A minibinder for a RusA family endonuclease from Azospirillum

The surface our binder covers centres on a target helix, where a tryptophan and a histidine lie among positively charged side chains. The target is a RusA family crossover junction endodeoxyribonuclease from Azospirillum, and the binder is a helical protein of 69 residues. All structures here are predicted, and every effect on binding is computed from them rather than measured.

The target sequence: MASLFSVTMPAPPSVNNLFKNAGRKGRVPTSDYEDWKRKAGWHVRSQRPQPVHGPVVVTIVHGKRRADLDNLNKAPLDLLVSLGLIRDDGPDVVRELHCSFGEVDGCRVTIKQMETA

The starting binder: EDIFDALEKNGITPEKFAEIKEKFIKENGVNDEDDPALVKAFLASPKGEELKKIAGPEFKEFVEIQLAQ

Backbone model:
Amino acid sequence: MASLFSVTMPAPPSVNNLFKNAGRKGRVPTSDYEDWKRKAGWHVRSQRPQPVHGPVVVTIVHGKRRADLDNLNKAPLDLLVSLGLIRDDGPDVVRELHCSFGEVDGCRVTIKQMETA
Amino acid sequence: EDIFDALEKNGITPEKFAEIKEKFIKENGVNDEDDPALVKAFLASPKGEELKKIAGPEFKEFVEIQLAQ
Repeated sequence: MASLFSVTMPAPPSVNNLFKNAGRKGRVPTSDYEDWKRKAGWHVRSQRPQPVHGPVVVTIVHGKRRADLDNLNKAPLDLLVSLGLIRDDGPDVVRELHCSFGEVDGCRVTIKQMETA
Repeated sequence: EDIFDALEKNGITPEKFAEIKEKFIKENGVNDEDDPALVKAFLASPKGEELKKIAGPEFKEFVEIQLAQ
């Protein structure tokens, strides 16, 4: 049985802006990423998505903006993992990633569970 | 300090807010598809007024995001 959810969240920071060097502490989250993750997490949790187990197809539609599309997907995927909605974003779980720009505010993430053959 | 902190400090977690909006929608029905009408009705309700006092002046905009699903 396939599970499907779709959630919306504020526009994510680019992957280049998620972490910064903090000297002796190594790499730490940027304040922009921490703030976004808290707000986006609030929005996603308030939509009450159910966790999906097993391999998934992820579709992310971003609102049009001046950012490279391939830099916008790390933060949303990390968020889904941190919220426990998918186990991780490695190849055994995220089998396909489809991304595009479209007519949304922020971004919309849609998860479809893959059926075993 | 922002609206998310204010809500959390008063026991309004994301899950609790989802429950509140789902209950409001069920009890008030879907009379039309206009997002402004639903937002206006929620903000004017007793629960909406209570949450507005907790959340502050940005609550209207916050609700617009939450109910424009």

At the outset, the binder's Phe4, Leu7, Pro14, Phe17 and Phe62 gather around the target's Trp42, while its acidic residues pair with the target's Arg38, Arg45 and Arg48. Each round makes one substitution in the best binder so far, which we call the baseline.

Is there any binding penalty for Asp2→Gln? Yes, a penalty is predicted. In the binder's opening loop, Asp2 forms a salt bridge with the target's Arg38, though it also lies near the like charge of the target's Asp35. With glutamine, the binder cannot be placed reliably. A neutral amide gives up both the attraction and the repulsion, and the attraction may have mattered more. We keep Asp2.

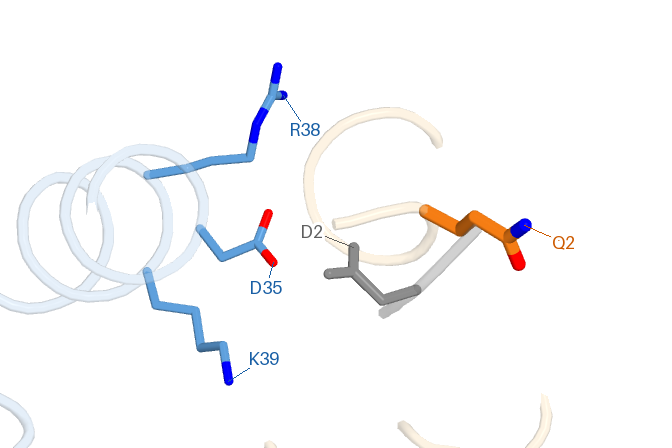
Asp2→Gln near the target's Asp35, Arg38 and Lys39, with the old side chain in gray, the new one in orange and target residues in blue. In every panel, a dashed line is a polar contact in that particular model; the description keeps to bonds found in a majority of the models.

What does Ile65→Ala do to binding? Nothing notable; predicted binding holds steady. Ile65, in the binder's fifth helix, rests against the target's His43, which alanine only grazes. Since trimming the side chain costs so little, the isoleucine was probably contributing little. The baseline stays as it is.

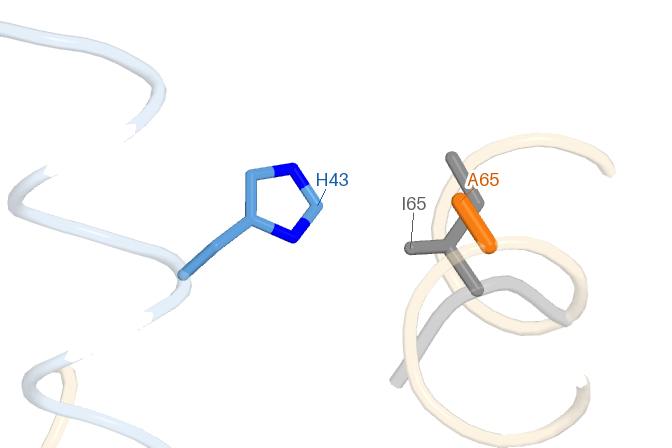
Ile65→Ala beside the target's His43.

Would ordering Ile65→Leu give us a better binder than we have now? Yes, a better one is predicted. Where isoleucine met only the target's His43, leucine also lies against its Met9, Pro10 and Asp105 and makes a backbone hydrogen bond with its Thr8. Elsewhere, the binder's Phe4 gains contact with the target's His43. The two side chains are the same size, but leucine branches one carbon farther from the backbone, which may suit the shape of this patch. Leu65 joins the baseline.

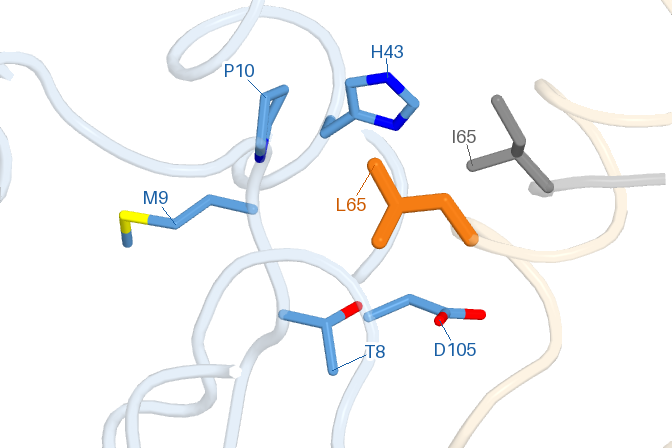
Ile65→Leu among the target's Thr8, Met9, Pro10, His43 and Asp105.

May I ask whether Pro14→Gln reduces the binder's hold on the target? Yes, the modelled hold is greatly reduced. Pro14, in the binder's second helix, nestles against the target's Trp42, Arg45 and Ser46. The glutamine variant yields no trustworthy complex, so we can only infer that a flexible polar chain is a poor stand-in for the compact ring. Proline stays.

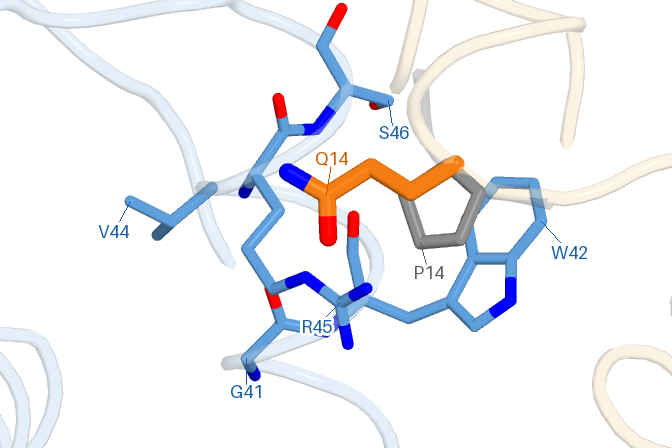
Pro14→Gln, laid onto the baseline's pose, with the target's Trp42, Arg45 and Ser46.

Would Glu22→Asp be likely to compromise the hold? Yes, the prediction is a weaker hold. Glu22, on the binder's second helix, forms a salt bridge with the target's Arg48, and so does aspartate. However, the binder's Glu19 loses the bridge it makes to that arginine in the baseline. Perhaps the shorter acid draws the arginine away from its other partner. We keep Glu22.

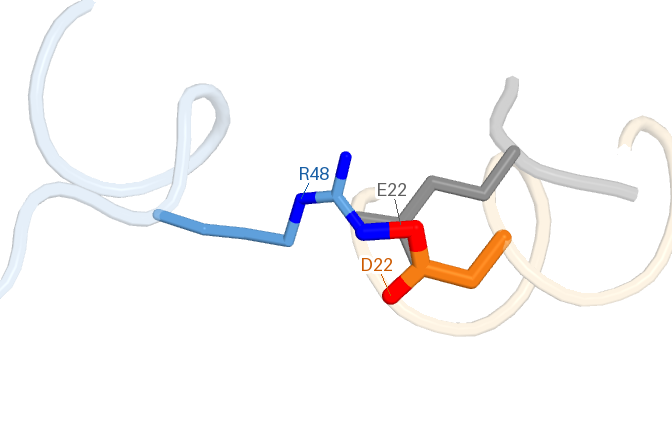
Glu22→Asp beside the target's Arg48.

Does the Ala18→Arg variant retain less affinity than the baseline? Yes, it is predicted to retain less. Ala18, in the binder's second helix, touches the target's Ser46 and Arg48. Arginine keeps those contacts but brings its positive charge close to that of the target's Arg48, and the salt bridge from the binder's Glu19 disappears. Repulsion is a plausible cause, and the substitution is dropped.

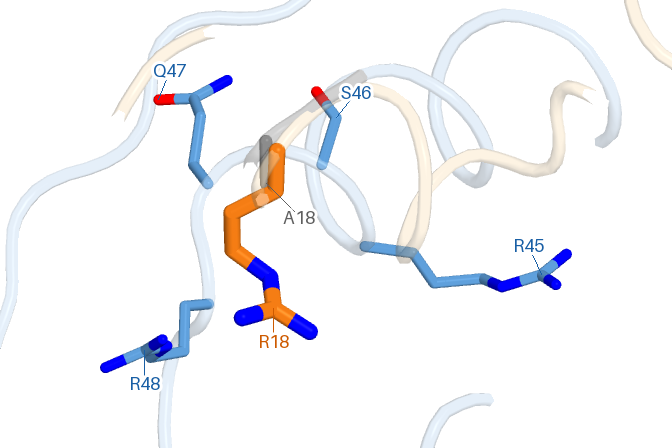
Ala18→Arg with the target's Arg45, Ser46, Gln47 and Arg48.

Does Ala18→Asp carry a binding penalty? Yes, and the computed penalty is large. Alanine's fit against the target's Ser46 and Arg48 gives way to a complex too uncertain to read. With both charges faring worse than alanine, the likelier lesson concerns space: this spot may have no room for a larger group that needs water around it. Ala18 remains.

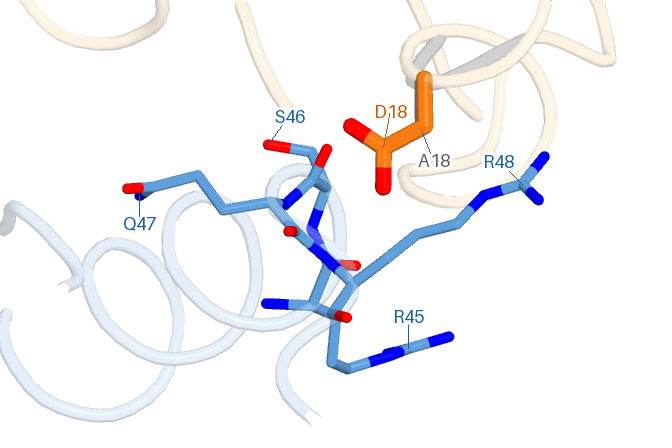
Ala18→Asp, overlaid on the baseline's pose, near the target's Ser46 and Arg48.

What happens to binding with Pro14→Phe? It weakens sharply in the prediction. No dependable arrangement replaces proline's contacts with the target's Trp42, Arg45 and Ser46. Phenylalanine is hydrophobic, so the polarity of glutamine is unlikely to be the whole story at this position. The baseline is unchanged.

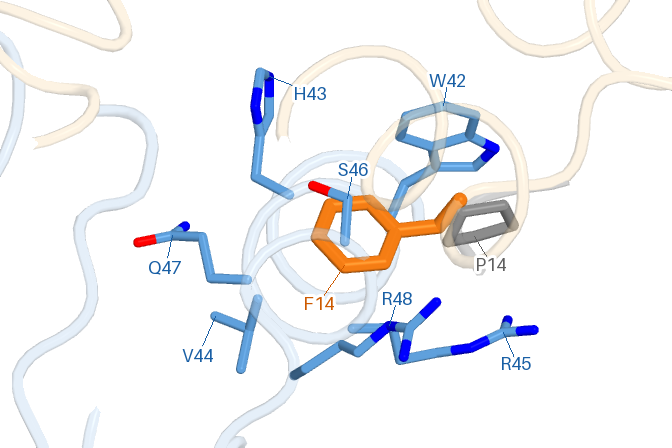
Pro14→Phe, laid onto the baseline's pose, with the target's residues from Trp42 to Arg48.

If we ordered Phe4→Trp, would we have a better binder? No, we would expect a far worse one. Phe4, in the binder's first helix, fits against the target's Lys39, Trp42 and His43, whereas the tryptophan variant finds no convincing position on the target. The larger double ring may overfill a space that suits a phenyl group. We keep Phe4.

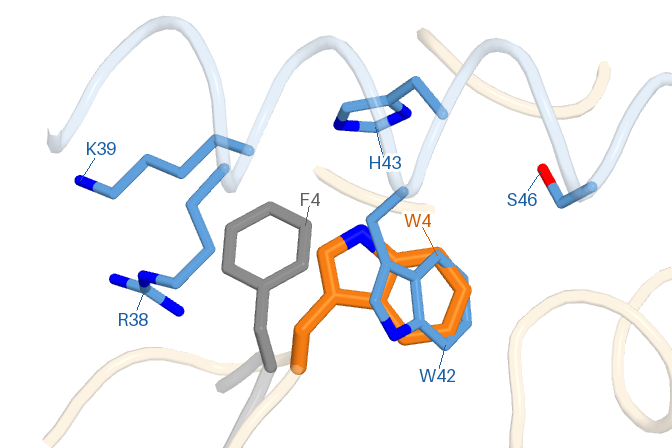
Phe4→Trp, superimposed on the baseline's pose, near the target's Lys39, Trp42 and His43.

Let me ask you, does Pro14→Leu reduce how well the binder holds on? Yes, the predicted hold falls steeply. Proline's packing against the target's Trp42, Arg45 and Ser46 has no reliable counterpart in this variant. Leucine offers hydrocarbon without an aromatic ring, which suggests that greasiness alone cannot replace proline's shape. The baseline stands.

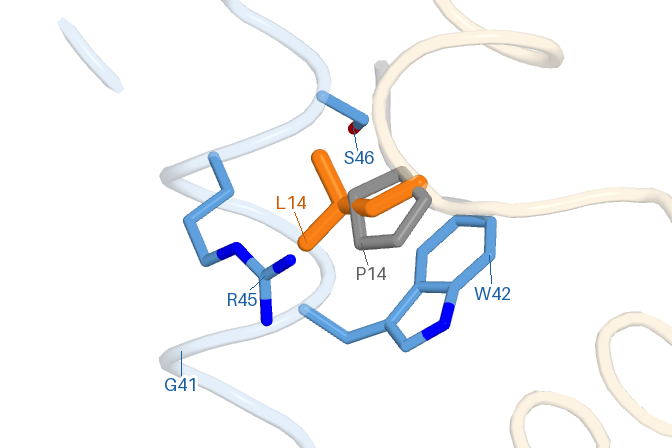
Pro14→Leu, laid onto the baseline's pose, with the target's Gly41, Trp42, Arg45 and Ser46.

Is Pro14→Ile likely to compromise the binder's grip? Yes, and severely, by the prediction. The binder's placement becomes uncertain, so we cannot say whether isoleucine reaches the target's Trp42, Arg45 and Ser46 as proline does. Proline restricts its own backbone and often suits the start of a helix, where this one sits, so it may be helping to shape the binder too. It stays.

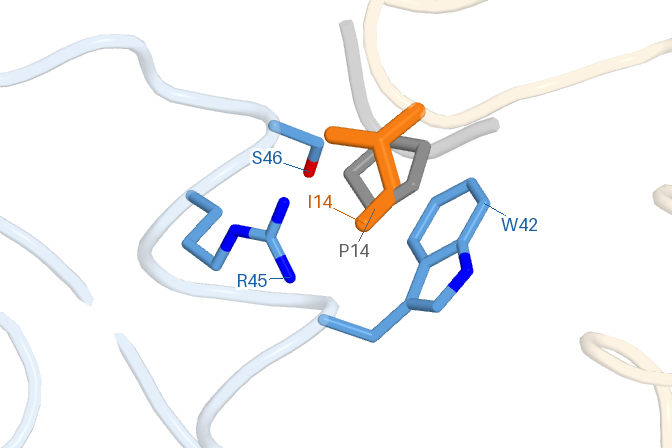
Pro14→Ile with the target's Trp42, Arg45 and Ser46.

Does the Gln66→Asn variant keep less affinity than the baseline? No, it is predicted to have far more. Gln66, in the binder's fifth helix, hydrogen-bonds to the target's His43 and Ser46 and leans on that histidine. Asparagine does the same, so the contacts do not explain the gain. One possibility is that an amide shorter by one carbon makes those bonds with less strain or less loss of freedom. Asn66 joins Leu65 in the baseline.

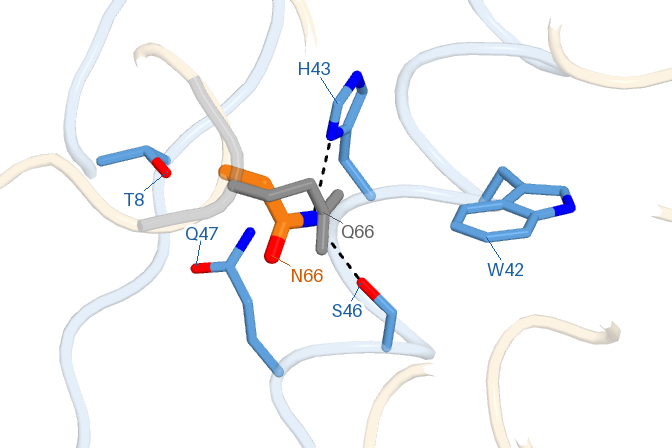
Gln66→Asn among the target's Thr8, Trp42, His43, Ser46 and Gln47.

Any binding penalty from Glu15→Ser? None is predicted, and no bonus either. Glu15, in the binder's second helix, forms a salt bridge with the target's Arg45. Serine instead makes hydrogen bonds, including a backbone one, with the target's Arg48. Meanwhile, packing is lost between binder Glu22 and target Arg48, and between binder Leu65 and target Asp105. The gains and losses may roughly cancel, and we keep Glu15.

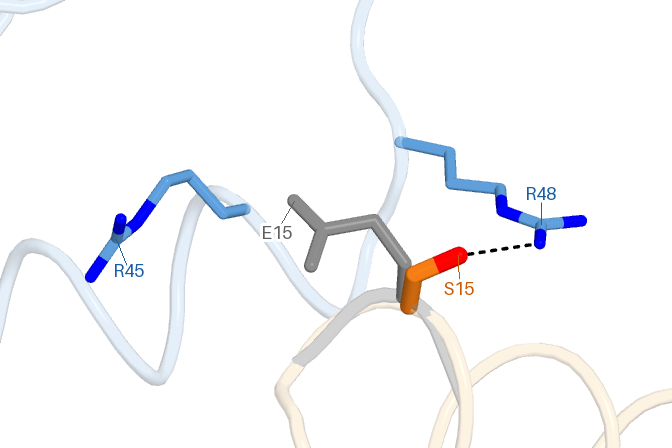
Glu15→Ser with the target's Arg45 and Arg48.

What does Pro14→Arg do to binding? It weakens predicted binding greatly. Where proline sat against the target's Trp42, Arg45 and Ser46, we again have no credible complex to inspect. Repulsion from the target's Arg45 could contribute, but neutral replacements also fared very poorly, so added bulk or loss of the ring is the better general explanation. Proline is retained.

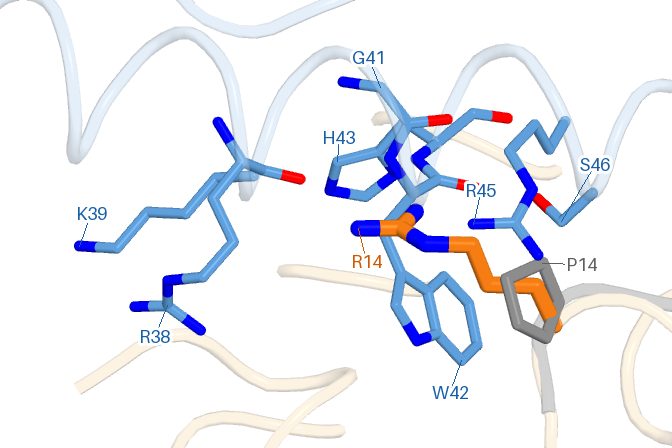
Pro14→Arg, overlaid on the baseline's pose, near the target's Arg38, Trp42, Arg45 and Ser46.

Would ordering Ala18→Asp on the present baseline, with Asn66 in place, give us a better binder? No, a far worse one is predicted. As before, alanine lies against the target's Ser46 and Arg48, and aspartate leaves the binder without a well-defined placement. The gain in the fifth helix apparently does not make this position more forgiving. Ala18 stays.

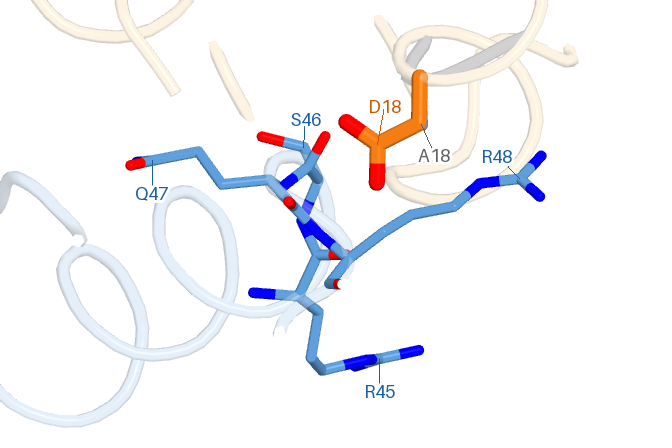
Ala18→Asp, laid onto the pose of the Asn66 baseline, with the target's Arg45, Ser46, Gln47 and Arg48.

May I ask whether Glu19→Thr loosens the binder's hold? No, the computed hold is about the same. Glu19, in the binder's second helix, trades its salt bridge with the target's Arg48 for a hydrogen bond from threonine, and the binder's Glu15 gains a backbone hydrogen bond with that arginine. These bonds may make up for the lost charge pair. The baseline keeps Glu19.

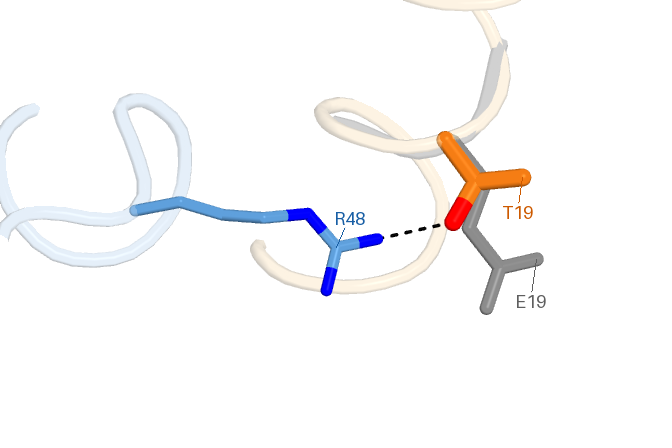
Glu19→Thr beside the target's Arg48.

Would Phe17→Trp be likely to compromise the hold? Yes, the modelled hold is far weaker. Both rings reach from the binder's second helix to the target's Trp42, but contacts shift elsewhere. The binder's Phe4 leaves the target's His43 and picks up its Arg38, the binder's Asp2 moves away from the target's Asp35, and the binder's Glu19 loses its bridge to the target's Arg48. Such scattered changes suggest that the bigger ring nudges the whole binder out of position. We keep Phe17.

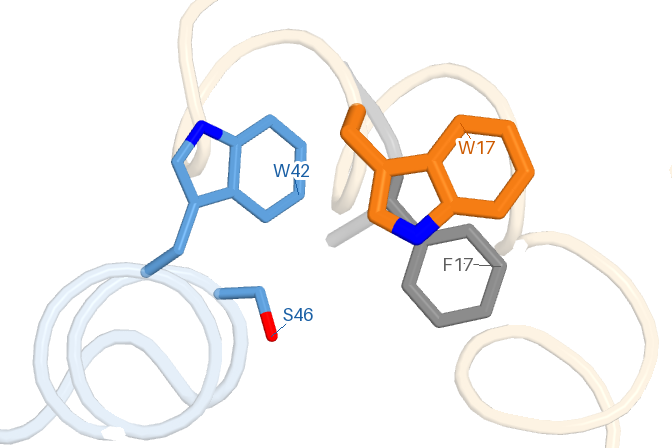
Phe17→Trp with the target's Trp42 and Ser46.

The best design overall therefore carries Ile65→Leu and Gln66→Asn. It is predicted to bind far better than the starting design, and its interface is modelled with confidence.

Its sequence: EDIFDALEKNGITPEKFAEIKEKFIKENGVNDEDDPALVKAFLASPKGEELKKIAGPEFKEFVELNLAQ

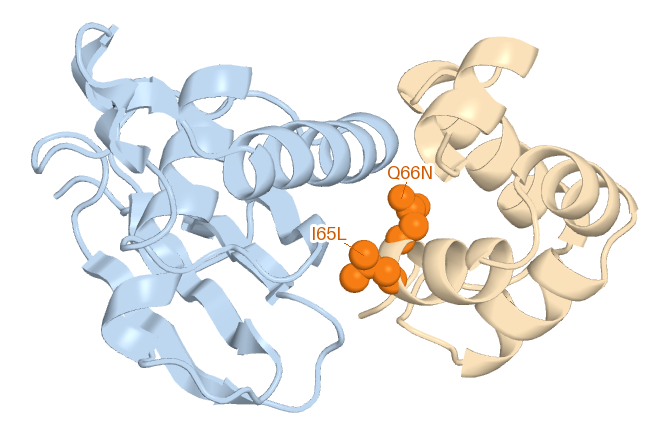
The final complex, with the target in pale blue, the binder in pale orange and the side chains from Ile65→Leu and Gln66→Asn as orange spheres.

So what does this target want from a binder? The predictions favor a closely fitted hydrophobic cradle for the target's Trp42, built from the binder's Phe4, Leu7, Pro14, Phe17 and Phe62, with a small alanine at binder position 18 nearby. Around the target's His43, they favor leucine at binder position 65, reaching across to the neighbouring strand, and the short amide of asparagine at 66. Along the basic rim, they favor aspartate at binder position 2 for the target's Arg38 and the full length of glutamate at 22 for its Arg48, while binder positions 15 and 19 each tolerate a small hydroxyl side chain. They advise against tryptophan at binder position 4 or 17, a larger residue of either charge at 18, and any bulkier replacement for the proline at 14.